# Shaping a nanobody interface against a winged helix-turn-helix protein

The target is a winged helix-turn-helix domain-containing protein from unclassified Candidatus Omnitrophota: MITEIGIVAGEIWQFLDGKKTVTTDELTKELKRPRELVMMSLGWLAREGHITLWISGSDYSAVLNRK

The starting binder is a nanobody of 126 residues: QVQLVESGGGLVQAGGSLRLSCAASGRTDSILSMGWFRQAQGKEREFVATIRLFSGGTYYTNSVKGRFTISRDDATNTVYLQMNSLKPEDTAIYYCAANGPFNFKRPDRPEGYNYWGQGTQVTVSS

This is the structural model for those sequences.
């Protein structure tokens, strides 16, 4: 589980690079990973300060934090 | 763990071409990006190129854009650096590097990579 979270976190990070805001629905669709793993990985990224994550309507949105 | 083995280095005349290979073994399903750095005598290790294995995105340092191409073979977990129009300034030890899970530092810095090869010498003569 921890390794899978780290792999999916890296895929999210790569997907967000060069983009503005992305929703969790977009991430789940594009990564083709279980939504639960995507959400765990987003949580880890947010807690570590790599992304900003917020509720936007009925979904979550994410963006890479500036370096 | 991940092991990286470079090959393809050697001596080549200016204007020539060389292709470096980096074969990854071990827990290769955890590798997220692979890249090349180089270190000339008396200089710091510098970024050359990287490829993100999920997105396919490639990045190059300015001095090699248009001359070097990084590519990968998914089937063999091997990354290549095709080096064309070589110059004496390209002379260096070339290191393969790989980034794994949970390391999200800049891809153009050595700190962005968890695993390193031993290096292969490239010498470009006039």
């Amino acid at each position: 589980m921890i390794t899978e979270i780290g792999i999916v976190a890296g895929e999210i990070w790569q997907f967000l690079d060069g983009k503005k805001t992305v929703t969790t629905d977009e991430l789940t669709k594009e990564l083709k990973r279980p939504r639960e793993l995507v959400m765990m990985s987003l949580g880890w990224l947010a807690r570590e300060g790599h992304i900003t994550l917020w509720i936007s309507g009925s979904d979550y949105s994410a963006v890479l934090n500036r370096k | 763990q991940v092991q990286l083995v470079e090959s393809g280095g050697g001596l080549v005349q200016a204007g020539g071409s060389l292709r470096l290979s980096c074969a990854a073994s071990g827990r290769t399903d955890s590798i997220l990006s692979m890249g090349w750095f180089r270190q000339a005598q008396g200089k710091e290790r510098e970024f050359v190129a990287t490829i993100r294995l999920f997105s396919g995105g490639t990045y190059y340092t300015n001095s090699v854009k248009g001359r070097f191409t990084i590519s990968r073979d998914d089937a063999t977990n091997t990354v290549y650096l095709q080096m064309n129009s070589l110059k004496p300034e390209d002379t260096a030890i070339y290191y393969c590097a790989a980034n794994g899970p949970f390391n999200f530092k800049r891809p153009d810095r050595p700190e962005g990579y968890n695993y390193w090869g031993q290096g292969t010498q490239v010498t470009v003569s006039s």

The site centers on a helical stretch near the target's N-terminus, where small G6, A9 and G10 lie beside larger W13 and Q14. From the binder's CDR1, L32 rests against target I7 and G10. In CDR2, R52 forms a salt bridge with target D17, and F54 lies against target E11, Q14 and L31. In CDR3, F102 and F104 cover the small residues and target W44. Numbering is sequential along each chain and follows no antibody scheme.

All structures and binding changes here are computed predictions, not laboratory measurements. Each design is made from, and compared with, the best so far, called the reference.

## Design 1: L53W/F54I

When L53W/F54I is introduced, the predicted complex is weaker, and the starting binder remains the reference. Binder L53 only grazes target Q14, whereas F54 sits against target E11, Q14 and L31. The variant cannot be placed reliably. Either the added bulk at 53 or the lost ring at 54 could be responsible.

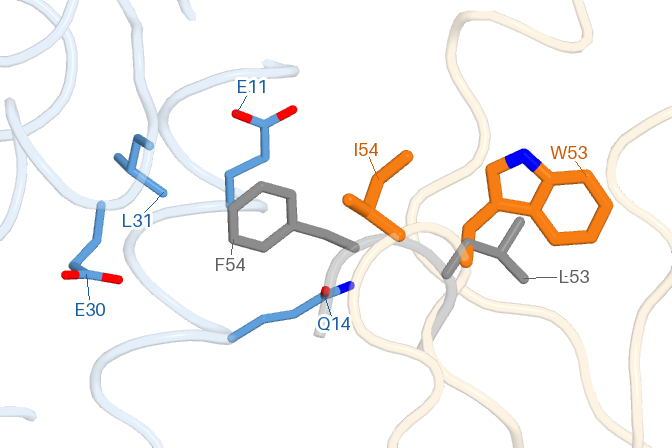
L53W/F54I laid onto the reference pose near target E11, Q14, E30 and L31, with old side chains gray, new ones orange and target residues blue. The close-ups each come from a single predicted structure, whose polar contacts are dashed; a bond that most other predictions lack is treated as absent in the text.

## Design 2: R52K

The R52K variant is predicted to be neither stronger nor weaker than the reference, and is not adopted. Lysine keeps the salt bridge to target D17 and the contact with Q14, but gives up arginine's packing against W13 and D17. Binder S55 meanwhile settles against target Q14. The positive charge seems to matter more than the exact shape carrying it.

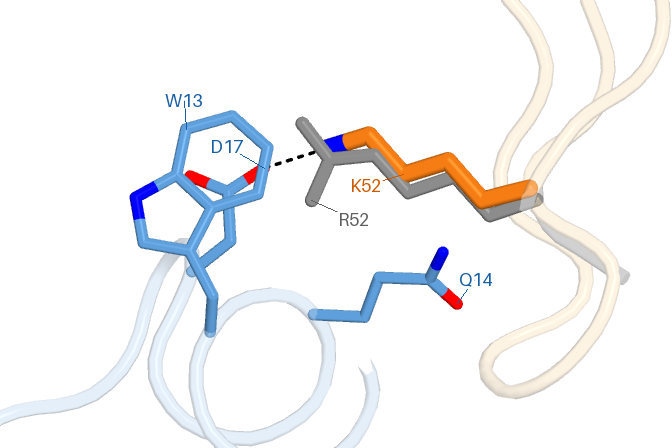
R52K beside target W13, Q14 and D17.

## Design 3: L53N/F102Y

With L53N/F102Y, predicted binding goes up, and this design becomes the reference. Binder Y102 retains phenylalanine's contacts with target I2, I5, G6 and W44 and adds hydrogen bonds to the backbone of I2 and G6. Binder N53, like the leucine before it, only brushes target Q14. Tyrosine, which adds a polar group without sacrificing the ring, is the likelier contributor, although the two mutations are not separated.

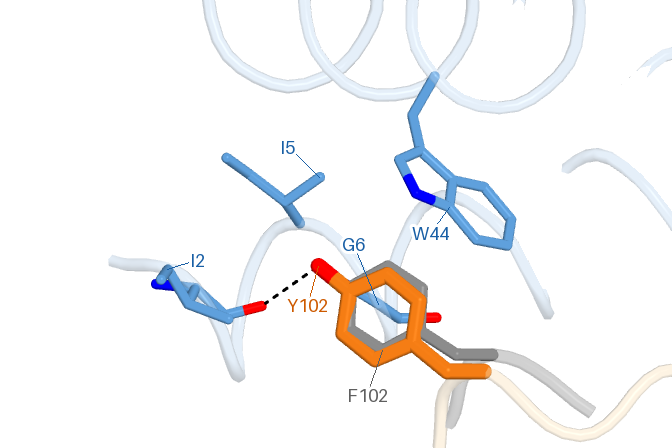
F102Y beside target I2, I5, G6 and W44.

## Design 4: R27F/P101M

Relative to the reference, R27F/P101M seems to strongly disfavor complex formation in the model. Binder R27 scarcely reaches target T3, while P101 lies against target G6. No dependable pose emerges for the variant. Replacing rigid proline with long, flexible methionine may unsettle CDR3, but the loss of charge at 27 cannot be excluded.

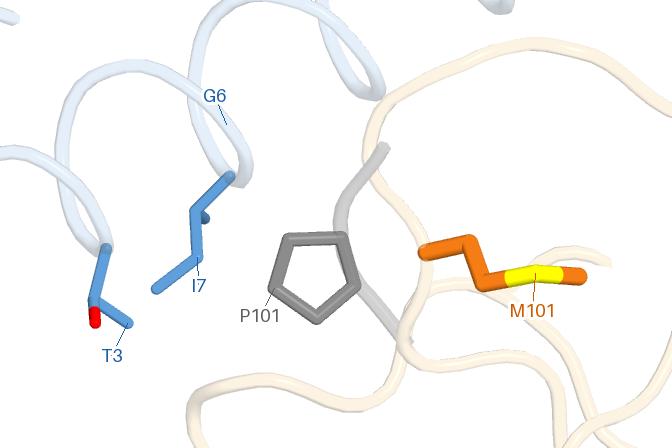
P101M laid onto the reference pose near target T3, G6 and I7.

## Design 5: S30I/F104S

Here S30I/F104S sharply lowers predicted binding. In the reference, binder S30 touches target I7, and F104 covers a largely hydrophobic patch of target A9, G10, W13, W44, L45 and H50. The variant's placement is uncertain. Serine may leave that patch uncovered, or branched isoleucine may crowd target I7.

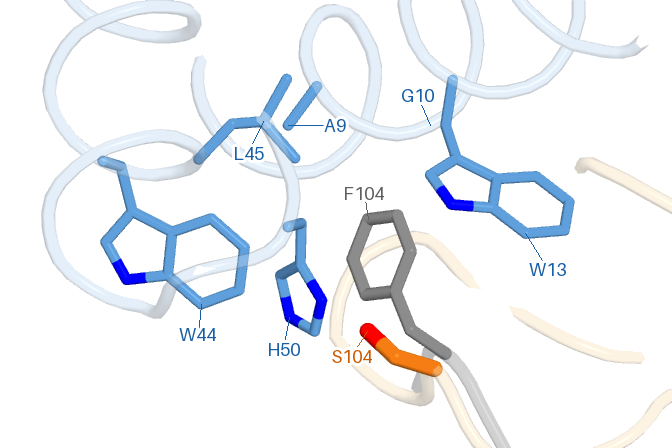
F104S laid onto the reference pose near target A9, G10, W13, W44, L45 and H50.

## Design 6: S55A/F104G

In this design, S55A/F104G is predicted to render the binder stickier toward the target, and both mutations are carried forward. Locally the changes look like losses. Binder A55 only skims target Q14 and F15, where S55 made a backbone hydrogen bond to Q14, and G104 keeps almost none of phenylalanine's packing.

The likely explanation is a rearrangement. Binder Y102 gives up its hydrogen bond to target I2 and takes over much of the vacated patch, contacting G6, A9, W44, L45, E48 and H50. It hydrogen bonds to H50, and its backbone pairs with that of G6. Binder P101 also replaces S30 against target I7. Glycine's flexibility may allow a loop shape that serine in design 5 does not, though each comes with a second mutation.

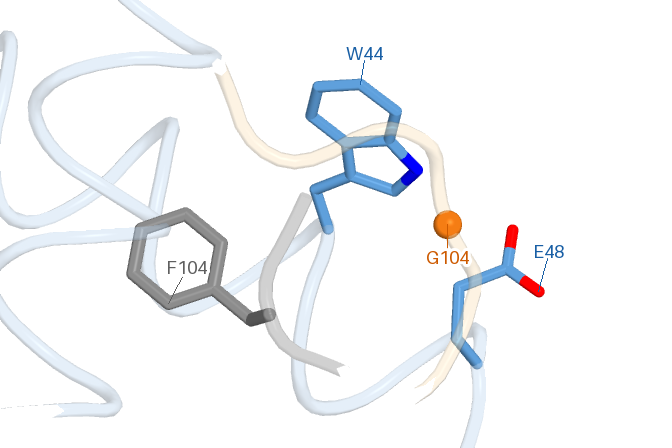
F104G near target W44 and E48, with the old binder laid onto the new pose.

## Design 7: F54Y/Y102F

When F54Y/Y102F is introduced, the modelled complex is far weaker. Binder position 54 gains a hydroxyl on a ring that lies against target E11, Q14, F15 and L31, while position 102 loses the hydroxyl that probably bonds to target H50. Either change could be costly, and the new pose is too uncertain to decide between them.

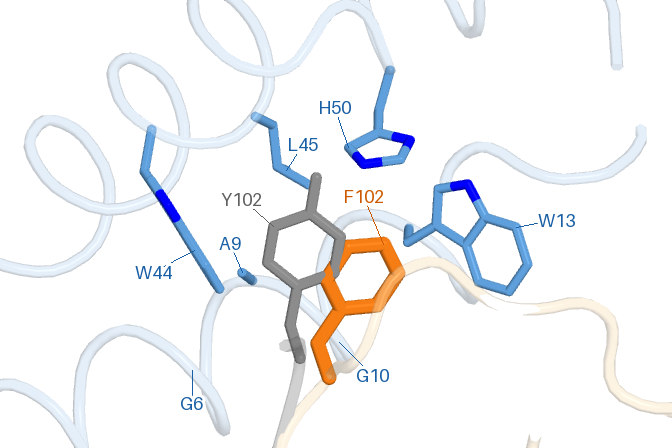
Y102F among target G6, A9, G10, W13, W44, L45 and H50.

## Design 8: R109A

The R109A variant is the stronger predicted binder and becomes the reference. Neither arginine nor alanine at this CDR3 position makes a lasting contact with the target. Elsewhere, binder R106 gains contact with target K67, and F54 loses contact with target F15. These shifts do not clearly explain the gain. Removing a positive charge might ease the loop's approach to the target's lysine, or alter its preferred shape.

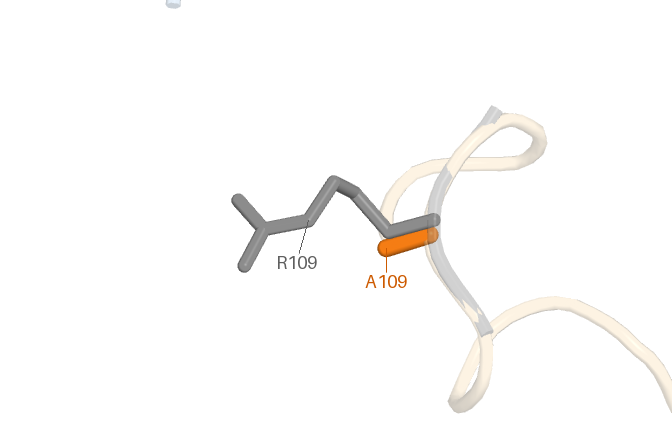
R109A, with no target residue close enough to be drawn.

## Design 9: Y102F/D108N

With Y102F/D108N, predicted binding goes down steeply. In the reference, binder Y102 hydrogen bonds to target H50, and D108 rests against target W13. Both mutations roughly preserve shape, which points to the missing hydroxyl or the missing charge, but there is no trustworthy pose to inspect.

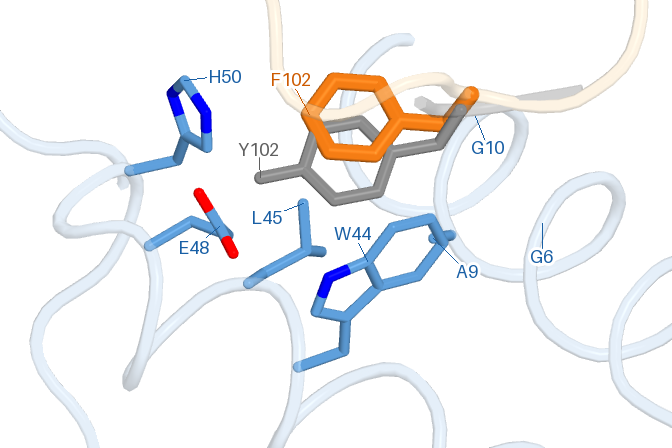
Y102F beside target G6, A9, G10, W44, L45, E48 and H50.

## Design 10: Y102F

Relative to the reference, Y102F alone is predicted to greatly disfavor complex formation. Phenylalanine keeps the backbone hydrogen bond with target G6 and still lies against A9, W44, L45 and H50. However, it trades packing against G6 and E48 for G10 and W13, and the hydrogen bond to H50 disappears. Binder A55 also loses a backbone hydrogen bond to target Q14, present in the current reference, and R106 leaves target K67.

Because only a hydroxyl is removed, that group probably anchors the ring and helps position the binder. Its loss could also suffice to explain designs 7 and 9.

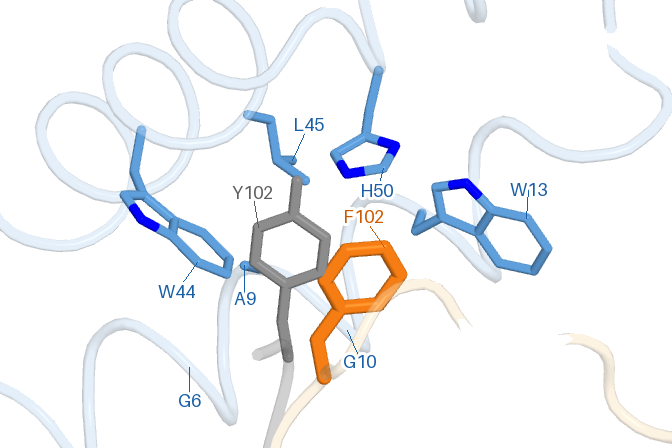
Y102F against target G6, A9, G10, W13, W44, L45 and H50.

## Design 11: R106W

Here R106W greatly lowers computed binding. Tryptophan touches target H50 and K67 just as arginine does. Binder S33 even gains a hydrogen bond to target Q14, and F54 regains target F15, so the contacts do not account for the result. A flexible, polar side chain may simply suit these target loop residues better than a bulky ring.

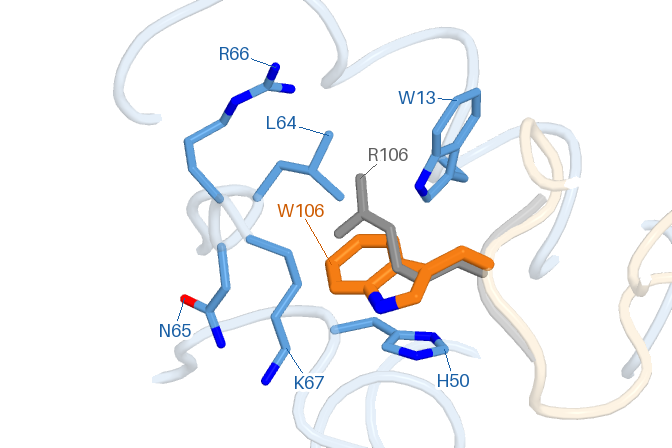
R106W near target W13, H50 and L64 through K67.

## Design 12: Y102F/P107I

In this design, Y102F/P107I is expected to render the binder much less sticky toward the target. The variant has no well-defined placement. Binder P107 lies against target W13 in the reference and may stiffen CDR3, but its importance cannot be judged here, since Y102F is already very damaging alone.

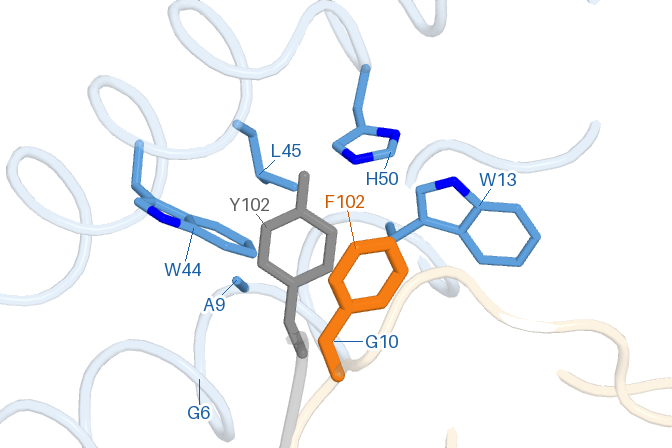
Y102F with target G6, A9, G10, W13, W44, L45 and H50.

## Design 13: L32N/F54S

When L32N/F54S is introduced, the predicted complex is far weaker. Binder L32 covers target G10, F54 covers target E11, Q14 and L31, and both make backbone hydrogen bonds to Q14. Polar replacements probably strip hydrophobic cover from this helix, although the variant's contacts are unresolved and neither mutation can be singled out.

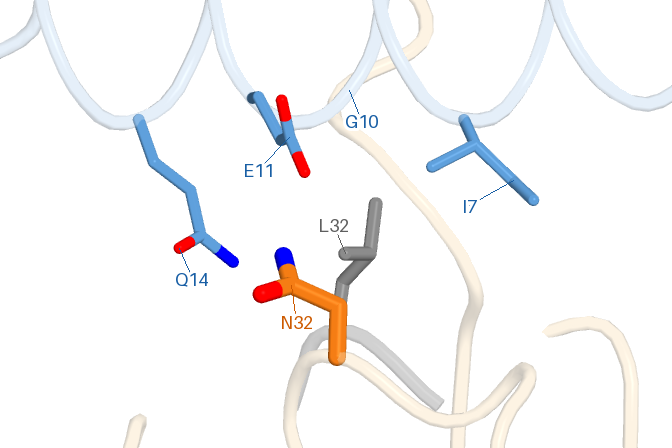
L32N laid onto the reference pose near target I7, G10, E11 and Q14.

## Design 14: R52F

The R52F variant is by a wide margin the weaker predicted binder. Arginine lies along target W13 and Q14 and pairs with D17. Phenylalanine cannot form that salt bridge, and the variant finds no convincing pose. Together with the tolerance of lysine in design 2, this suggests that position 52 needs a flexible, positively charged side chain.

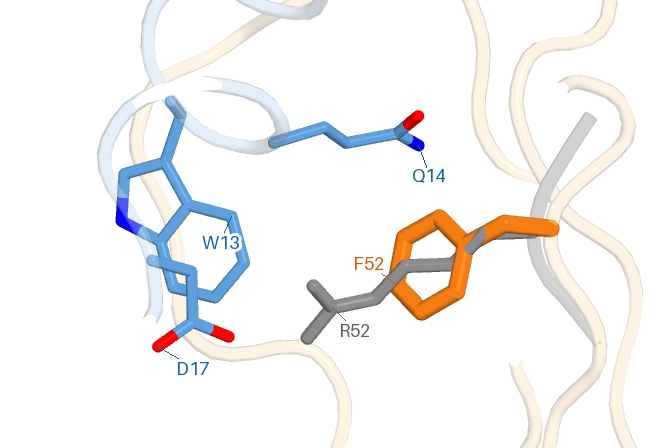
R52F laid onto the reference pose near target W13, Q14 and D17.

## Design 15: F54Y/Y102W

With F54Y/Y102W, modelled binding drops sharply. The new contacts are uncertain, but tryptophan is larger than tyrosine and carries its hydrogen bond donor elsewhere, so it may fail to engage target H50. The hydroxyl added at binder position 54, near target E11 and L31, may also contribute, as F54Y is not tested alone.

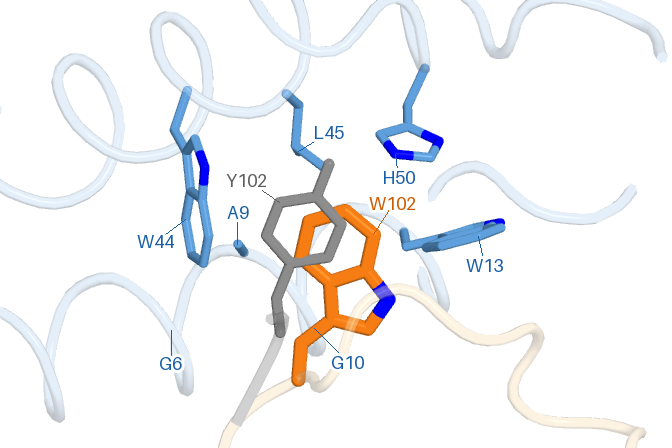
Y102W among target G6, A9, G10, W13, W44, L45 and H50.

## Design 16: F54A

Relative to the reference, F54A is computed to strongly disfavor complex formation. The variant cannot be positioned with confidence. Alanine could still offer a backbone hydrogen bond to target Q14, but its methyl group is unlikely to span E11, Q14 and L31. This single mutation implicates the ring, in keeping with the losses in designs 1 and 13.

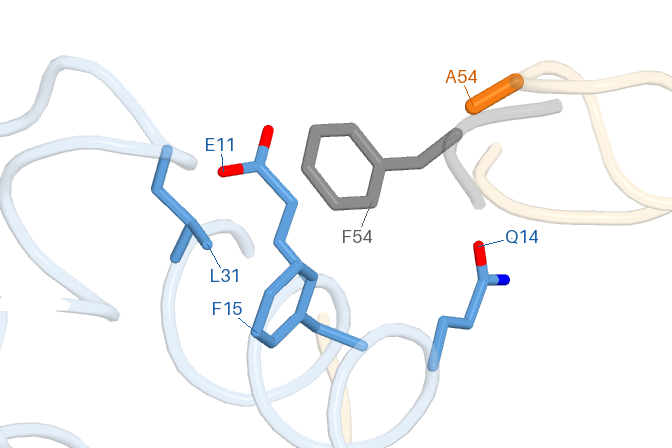
F54A laid onto the reference pose near target E11, Q14, F15 and L31.

## Design 17: Y102L/G104W

Here Y102L/G104W severely lowers predicted binding. Leucine lacks both the ring that meets target W44 and L45 and a hydroxyl for H50. Tryptophan puts bulk where binder G104 hardly meets the target and may be letting the loop turn. Without a reliable pose, either explanation remains possible.

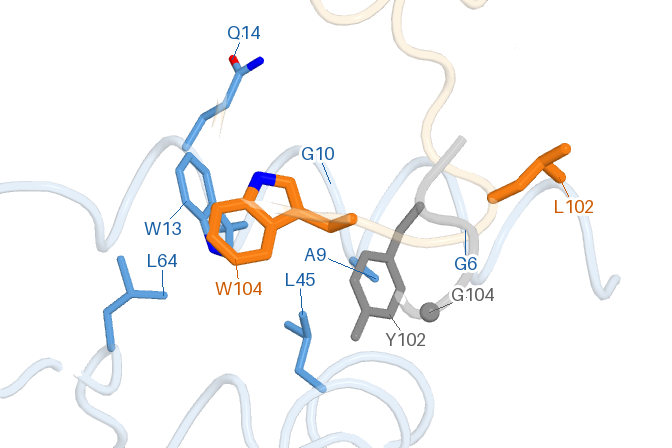
Y102L/G104W laid onto the reference pose near target G6, A9, G10, W13, Q14, L45 and L64.

## The final design and what the target wants

The best binder is design 8, which carries L53N/S55A/F102Y/F104G/R109A. It is predicted to bind far better than the starting nanobody, with moderate confidence in the modelled interface.

Its sequence is: QVQLVESGGGLVQAGGSLRLSCAASGRTDSILSMGWFRQAQGKEREFVATIRNFAGGTYYTNSVKGRFTISRDDATNTVYLQMNSLKPEDTAIYYCAANGPYNGKRPDAPEGYNYWGQGTQVTVSS

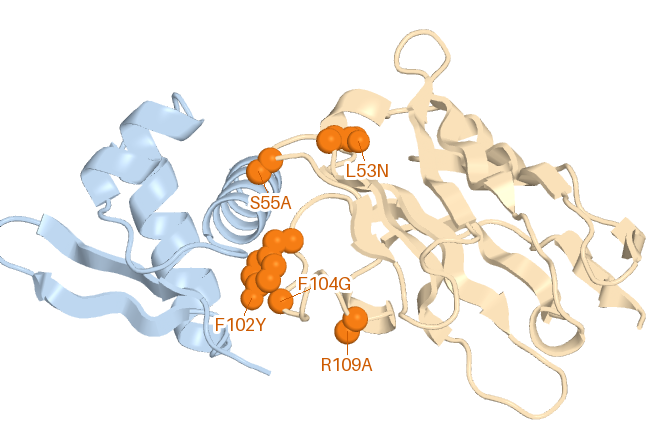
The final complex, with the target pale blue, the binder pale orange and side chains that differ from the start as orange spheres.

The predictions favor an interface carried by three binder positions. Position 102 wants tyrosine, whose ring covers target G6, A9, W44 and L45 while hydrogen bonding to H50. Position 54 favors phenylalanine against target E11, Q14 and L31. Position 52 wants a positive charge facing target D17, with lysine about matching arginine in the starting binder.

Around these, the predictions favor arginine over tryptophan at binder position 106, and alanine over arginine at 109. Glycine at 104, introduced with alanine at 55, appears to make room for Y102. Binder L32, P101, P107 and D108 supply further packing along the target helix and are sensible to retain, though none is tested alone.

The changes to avoid, by these predictions, are removing the hydroxyl at 102, shrinking the side chain at 54, and exchanging the arginine at 52 or 106 for an aromatic residue. The modelled site rewards hydrophobic cover that comes with well-placed polar partners for target H50 and D17.